Target, an SDR family NAD(P)-dependent oxidoreductase from Rhizobium: MTMTTWTITGCSTGLGRSLAEAVLAAGHNAVVTARDVAKVQDLAAAFPDTALAAPLDVTDKEQVARVAAQAQDHFGSVDVLVNNAGYRAAVEEGDDKEVEDLFATNFFGTVSMIKAVVPGMRSRRSGTIFNVSSIAGRLAAPGSGYCAASKNDKTHGRQPGDPRRAATALLELVGKSELPARFLLGSDAVKIVGNELDSQRREIDAWKELSVSSDFQSGERGRDEQAKGNENAEA

Starting design, a 73-residue minibinder: MSAFEVFITRLSDDEVSHYDSSDDFSDGFYVQLTPDSLVIEQRFGDGETLRAYMTPNDDFTFSRSNDDVVEVL

Predicted starting complex, target first:
Amino acid sequence: MTMTTWTITGCSTGLGRSLAEAVLAAGHNAVVTARDVAKVQDLAAAFPDTALAAPLDVTDKEQVARVAAQAQDHFGSVDVLVNNAGYRAAVEEGDDKEVEDLFATNFFGTVSMIKAVVPGMRSRRSGTIFNVSSIAGRLAAPGSGYCAASKNDKTHGRQPGDPRRAATALLELVGKSELPARFLLGSDAVKIVGNELDSQRREIDAWKELSVSSDFQSGERGRDEQAKGNENAEA
Amino acid sequence: MSAFEVFITRLSDDEVSHYDSSDDFSDGFYVQLTPDSLVIEQRFGDGETLRAYMTPNDDFTFSRSNDDVVEVL
């Protein structure tokens, strides 16, 4: 078994917790983090040789540096970084100012984590970074209730997305020789993104004739033809 | 669990992790990680982009392509 070292942000609940559990159960090393480290101490106790619990607020550059150093000093590497903390704890409010501040802070926290682990990954010529994102936040208007409703515990467990199964999928995925740039978690994600892509494809197809009418003709540069395109949209 | 997606970047000698935004309408989180560069870009469905990159001189530059409020969900 080839042991790898994972560093996972936001391990107190949800996908981050389930992923930490799956990684450790598979015999890998993990630095498991939470803003309140007490919430992940049970993982360190259950896996004393392979788990290291650490407090981490990704907006605190000293804590980011410390976690990266702990992974390097204790386990010798960070092979997989999972950025999960920001979106999981993010917005339940419609207040535009608070939403902007939280999102910018979570982006910079993600950047700080990546910056902290990249030198080691470059030195080893090996490393994988997972960045977890909420699909609802990307599709809904800023500050919409859709993302807040998705984070609502009342709907948890009734959705197709089982965090344990999602964690198993990510663990299997990291072992593949080729990885997708974007991986969807659950049937809801597949349906939402699939419908968006279908809609975009229909729009592109509907206007394709006009869109390509700006091309130069054969021989290039447009010398041989005036606007071959026309007003007719072809779907 | 809510509907989530995971953006994945693996270190490569090539620019395997960076997606050229000029050819794609998709939102997402993109990382170009090569021996010589690190570019991190968050794109949103409304066209807003946050970008951070580190040059060989170790300067870390941040830019925002749109002036709209950056929304979180």

The site combines strands and helices. The binder's first strand, F4 to R10, lies between two target strands, making backbone hydrogen bonds to I129, N131 and S133 on one side and A181, F183 and L185 on the other. Its later strands cover a hydrophobic helical face that includes target F103, F107, V111, I114 and V118. Target arginines R122, R125, R138 and R182 supply polar contacts. All structures and outcomes here come from computation, and none has been measured.

The first candidate applies F4Y, L11S, L50M and E71Q to the starting design, yielding a far looser predicted binder. Binder F4 originally rests against target V132 and L185, and L11 against target M121. An added hydroxyl at the first position or a lost hydrophobic side chain at the second could be costly, but the mutant cannot be placed reliably, so both are guesses. The start remains the running best.

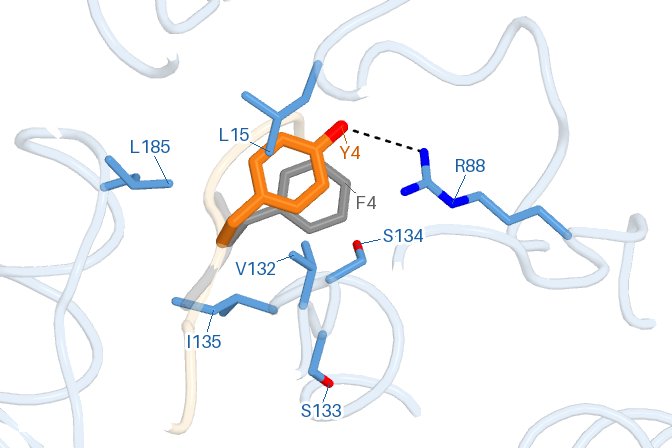
F4Y beside target V132, S134 and L185, with the old side chain gray, the new one orange and target residues blue. The close-ups each come from a single predicted structure, whose polar contacts are dashed; the description keeps to bonds found in a majority of the models.

The set R10Y, L50K and V72I is likely a large setback. No dependable bound arrangement emerges. In the running best, R10 hydrogen bonds to target T128 and the backbone of V174 and K176, which tyrosine would struggle to reproduce. L50K also puts a charge where leucine meets target F107. Either could contribute, while binder V72 has no lasting contact to lose.

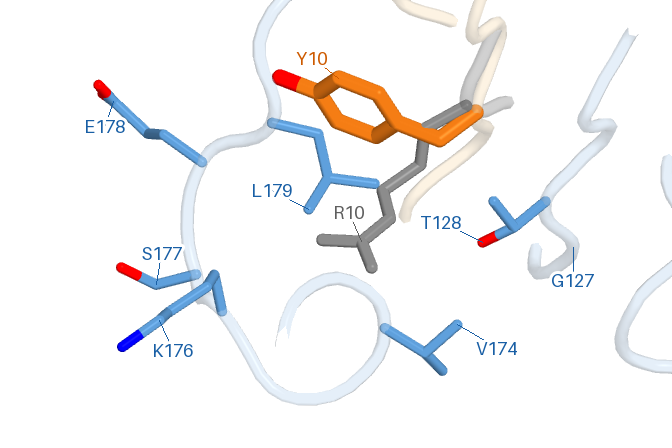
R10Y among target T128, V174, K176 and L179.

The binder is changed by E5Y, R10Q and E71D, and the prediction is no net effect on binding. Y5 exchanges salt bridges with target R138 and R182 for packing against R182, L184 and V193, while binder D24 picks up a bridge to R182. Q10 still touches target L179 but lacks the arginine's hydrogen bonds, and D71 stays off the interface. Gains and losses may cancel, and the mutations are not kept.

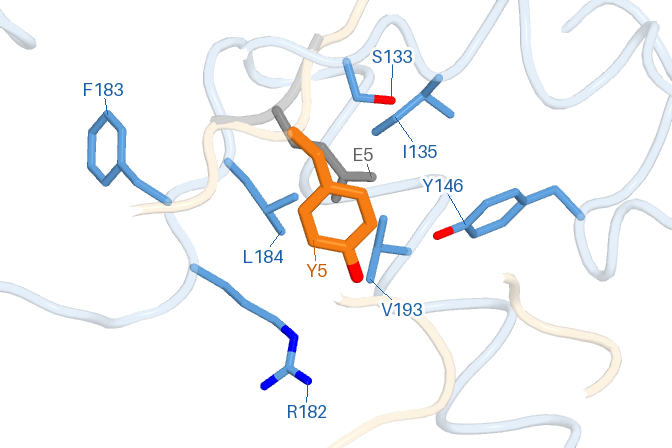
E5Y with target I135, R182, L184 and V193.

With F7T and Q42F, the binder is expected to hold the target less firmly. T7 keeps the backbone bond to target N131 but gives up the ring's contacts with S133 and R182. F42 reaches target F103 as well as F107, while binder I40 loses F107. The new ring may displace a neighbour's packing, though the two mutations are not tested separately.

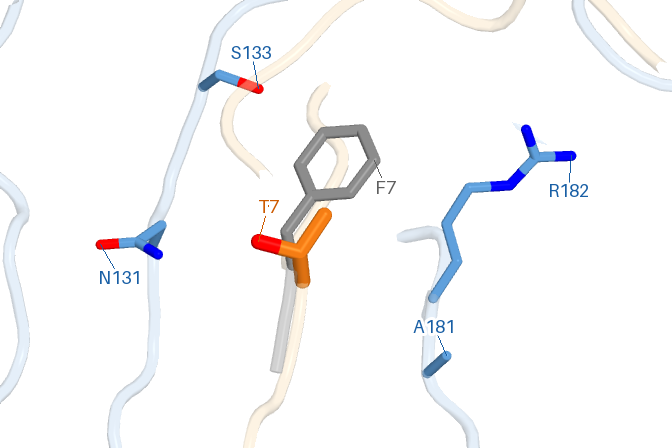
F7T next to target N131, S133 and R182.

Here is the call for F7Y, D27N and F44V: predicted binding is down. Y7 preserves the phenylalanine's contacts, and the smaller V44 still meets target F103. The clearest change is at binder position 27, where the neutral amide loses the salt bridges to target R138 and R182 and only grazes R138. Leaving these arginines with less countercharge is a plausible cost.

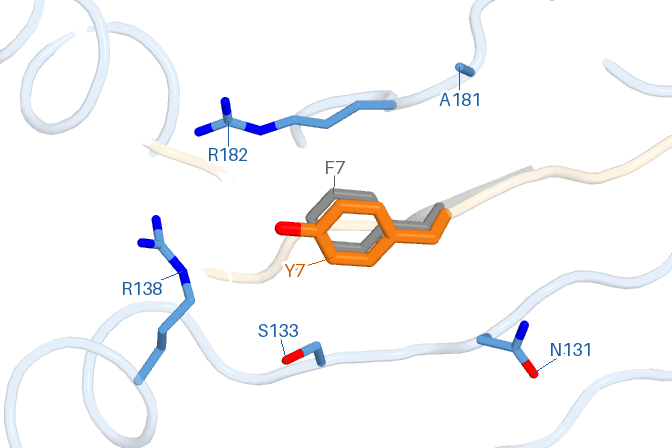
F7Y near target N131, S133, R138 and R182.

Applying L38R, A52Y, F60M and F62I yields a much looser binder in the prediction. All four original residues lie on the target's helical face: L38 on I114 and V118, A52 on F107 and V111, F60 on V111 and K115, and F62 on F107 and F108. The candidate has no trustworthy placement. A buried charge at 38 and crowding at 52 are reasonable suspects, but neither is isolated.

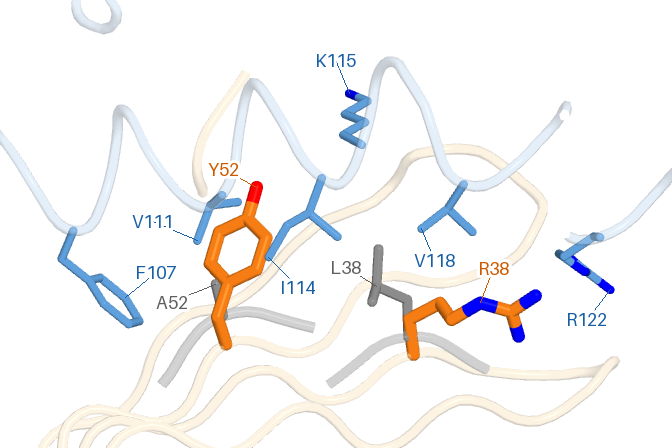
L38R and A52Y against target F107, V111, I114 and V118.

Combining E5R, F7Y, L50I and F62R is likely a setback. R5 touches target L184 but loses the bridges to R138 and R182, and binder D27 also lets go of R138. R62 abandons target F107 and F108, although I50 now reaches F108. Y7 contacts the same residues as before. Positive charge seems a poor match both for the arginine-rich patch and for the aromatic one.

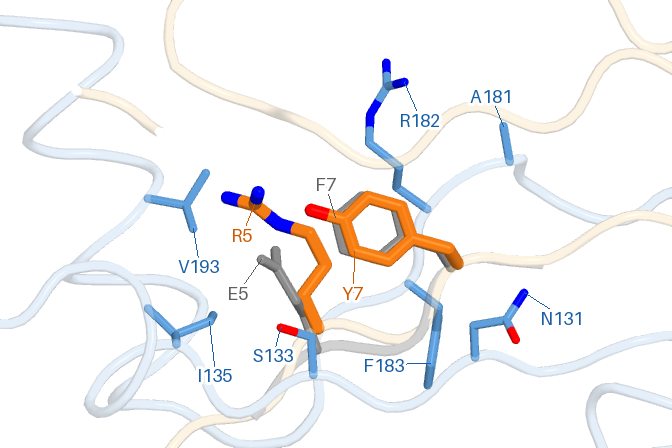
E5R and F7Y with target N131, S133, I135 and R182.

The binder is changed by F7E, T9V and S37A, and what follows for modelled binding is impairment. E7 adds a hydrogen bond to target N131 and stays against R182, but no longer packs against S133. V9 and A37 retain their bonds to target I129 and R122 respectively, as these use the binder's backbone. With other contacts gained nearby, the interface offers no clear reason for the decline.

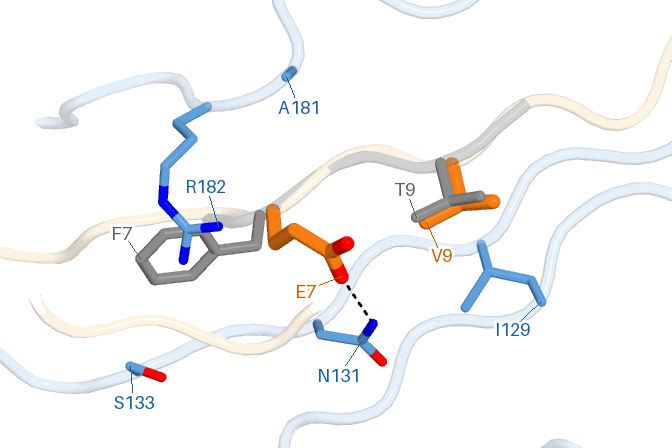
F7E and T9V alongside target I129, N131 and R182.

With E5L, F7T and F44L, the binder is predicted to grip the target less firmly. L5 trades its salt bridges for packing against target R182 and L184, and loses I135. T7 sheds the ring's contacts, while L44 stays on target F103. Binder D46 also comes close to the like-charged target E100. Reduced packing and repulsion may both count, and the start is still the running best.

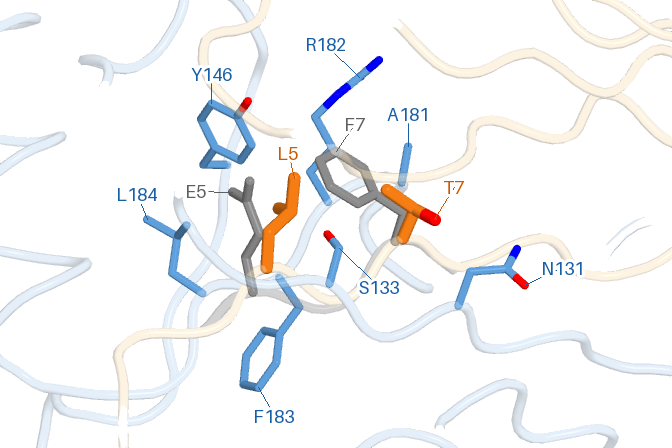
E5L and F7T by target N131, S133, R182 and L184.

For E5L, E15G and M54N, the call is that computed binding is up. This time L5 keeps target I135 while adding R182 and L184, suggesting that a hydrophobic side chain can make up for the lost salt bridges. G15 brushes target R122 and R125, N54 leaves target K115, and binder F25 settles against R182. Since E5L also appears in the previous candidate, its companions evidently matter. All three mutations enter the new running best.

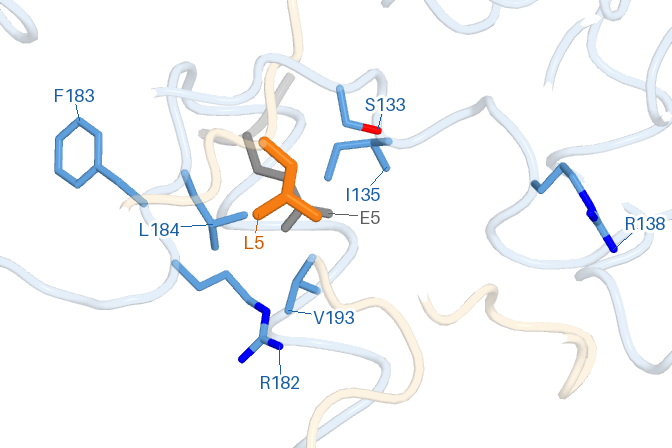
E5L amid target I135, R138, R182 and L184.

F4L, F7T and Q42F, applied to this new binder, yield a looser predicted complex. L4 holds on to target V132 and L185 and swaps L15 for Y87 and S134. T7 is left with its backbone bond. F42 again adds target F103, and again a neighbour loses a contact on that helix, here binder F29 with target I114. The ring may be disturbing the surrounding fit.

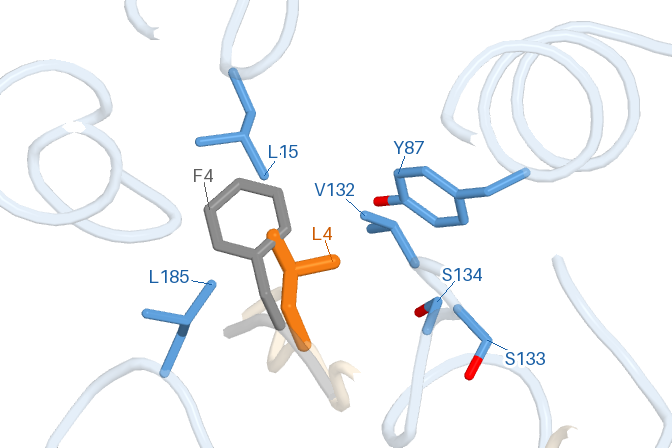
F4L with target L15, Y87, V132 and L185.

The candidate carrying F4L, F7T and P35D is likely a step backward. L4 lies against target S134 and L185 but loses L15 and V132, and T7 loses target S133 and R182. The backbone of D35 bonds to target R122, while binder L33 slips off that arginine. Thinner packing along the first strand might contribute, but the contacts single out no mutation.

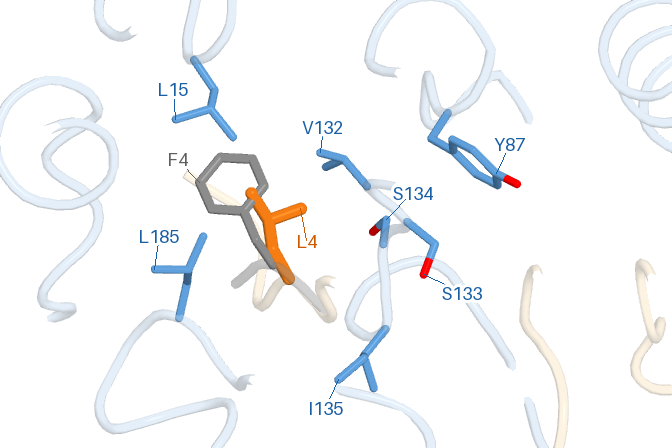
F4L near target L15, V132, S134 and L185.

The binder is changed by F7T, D24P, L33I and L50Y, and the expected result is enhanced binding. The contacts do little to explain it. T7 loses the ring's packing as before, P24 makes no stable target contact, I33 keeps target V118 and R122, and Y50 keeps target A104 and F107. Proline may stiffen its loop, and threonine, isoleucine and tyrosine all suit strands, so the benefit could lie in the binder's own fold. All four are carried forward.

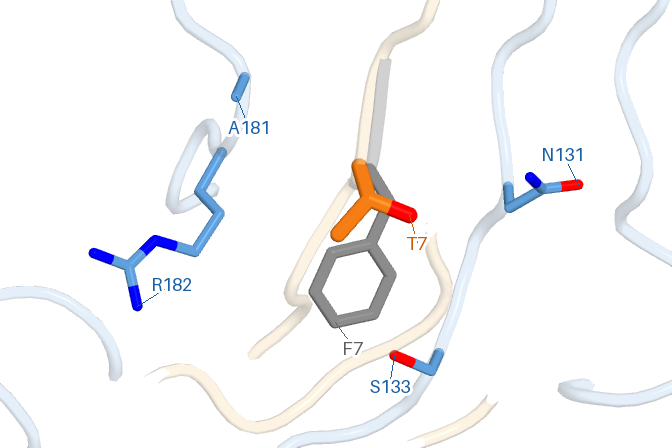
F7T facing target N131, S133, A181 and R182.

With F4L and D13E, the binder holds the target more firmly in the model. L4 retains target Y87, V132 and L185 and adds S134, so leucine appears able to fill this spot. E13 loses a backbone hydrogen bond to target R125 and only skims it. Elsewhere, binder Y50 gains target F103, while L38 loses target V118. Given its earlier showings, F4L seems to depend on context and cannot take sole credit. Both mutations join the running best.

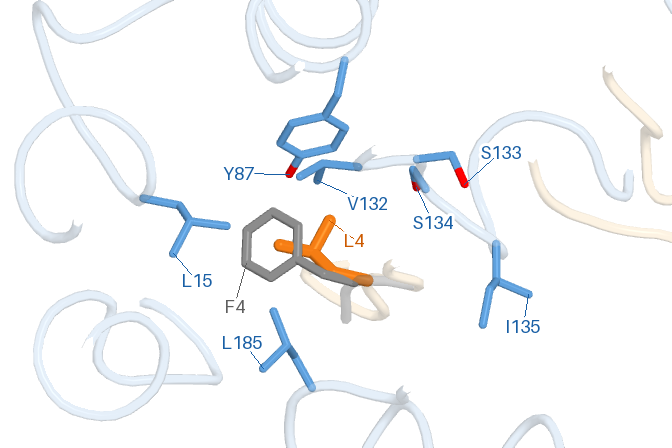
F4L among target Y87, V132, S134 and L185.

Here is the call for P35D, Q42F and D67F: predicted binding is sharply down. F42 once more spans target F103 and F107, but binder F44 and D46 both lose target R138, the latter giving up a salt bridge. D35 has only a glancing contact with target R122, and F67 finds no steady partner on the target. Disruption around R138 may contribute, though it hardly accounts for so large a drop. None of the three is kept.

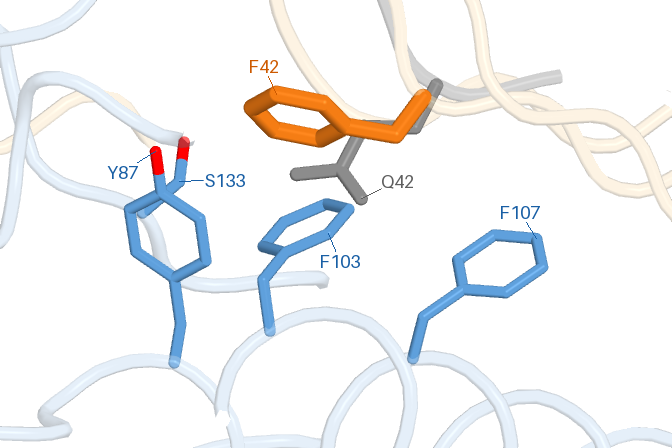
Q42F beside target Y87, F103 and F107.

The best design overall carries F4L, E5L, F7T, D13E, E15G, D24P, L33I, L50Y and M54N. It is predicted to bind far better than the start, with a confidently modelled interface.

Final design: MSALLVTITRLSEDGVSHYDSSDPFSDGFYVQITPDSLVIEQRFGDGETYRAYNTPNDDFTFSRSNDDVVEVL

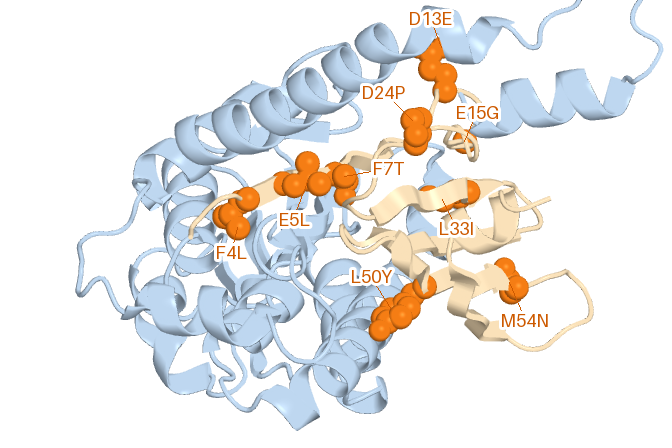
The whole final complex, with the target pale blue, the binder pale orange and side chains that differ from the start as orange spheres.

The predictions favor a binder whose first strand pairs with both target strands and presents hydrophobic side chains at positions 4, 5, 6 and 8. Leucine suits 4, against target V132 and L185, and 5, against target I135 and L184. Binder V6 and I8, never varied, cover target F130, L170 and L173. Position 7 keeps its backbone bond to target N131 in every variant modelled and can be threonine, though that succeeds in only one of the combinations that introduce it. At the strand's end, the favored designs retain arginine at 10 for hydrogen bonding and leucine at 11 against target M121.

On the helical face around target F107, V111 and I114, the predictions favor a largely nonpolar surface: binder F29, I33, L38, I40, F44, Y50, F60 and F62, with a small alanine at 52. Acidic side chains suit the nearby arginines, with binder D23 pairing with target R182, and D46 and E48 with target R138.

The predictions disfavor candidates that put positive charge at binder positions 5, 38, 50 or 62, neutralize D27, or place phenylalanine at 42 despite its added contact. Each of these mutations comes bundled with others, so they are patterns to be wary of rather than established single-residue effects.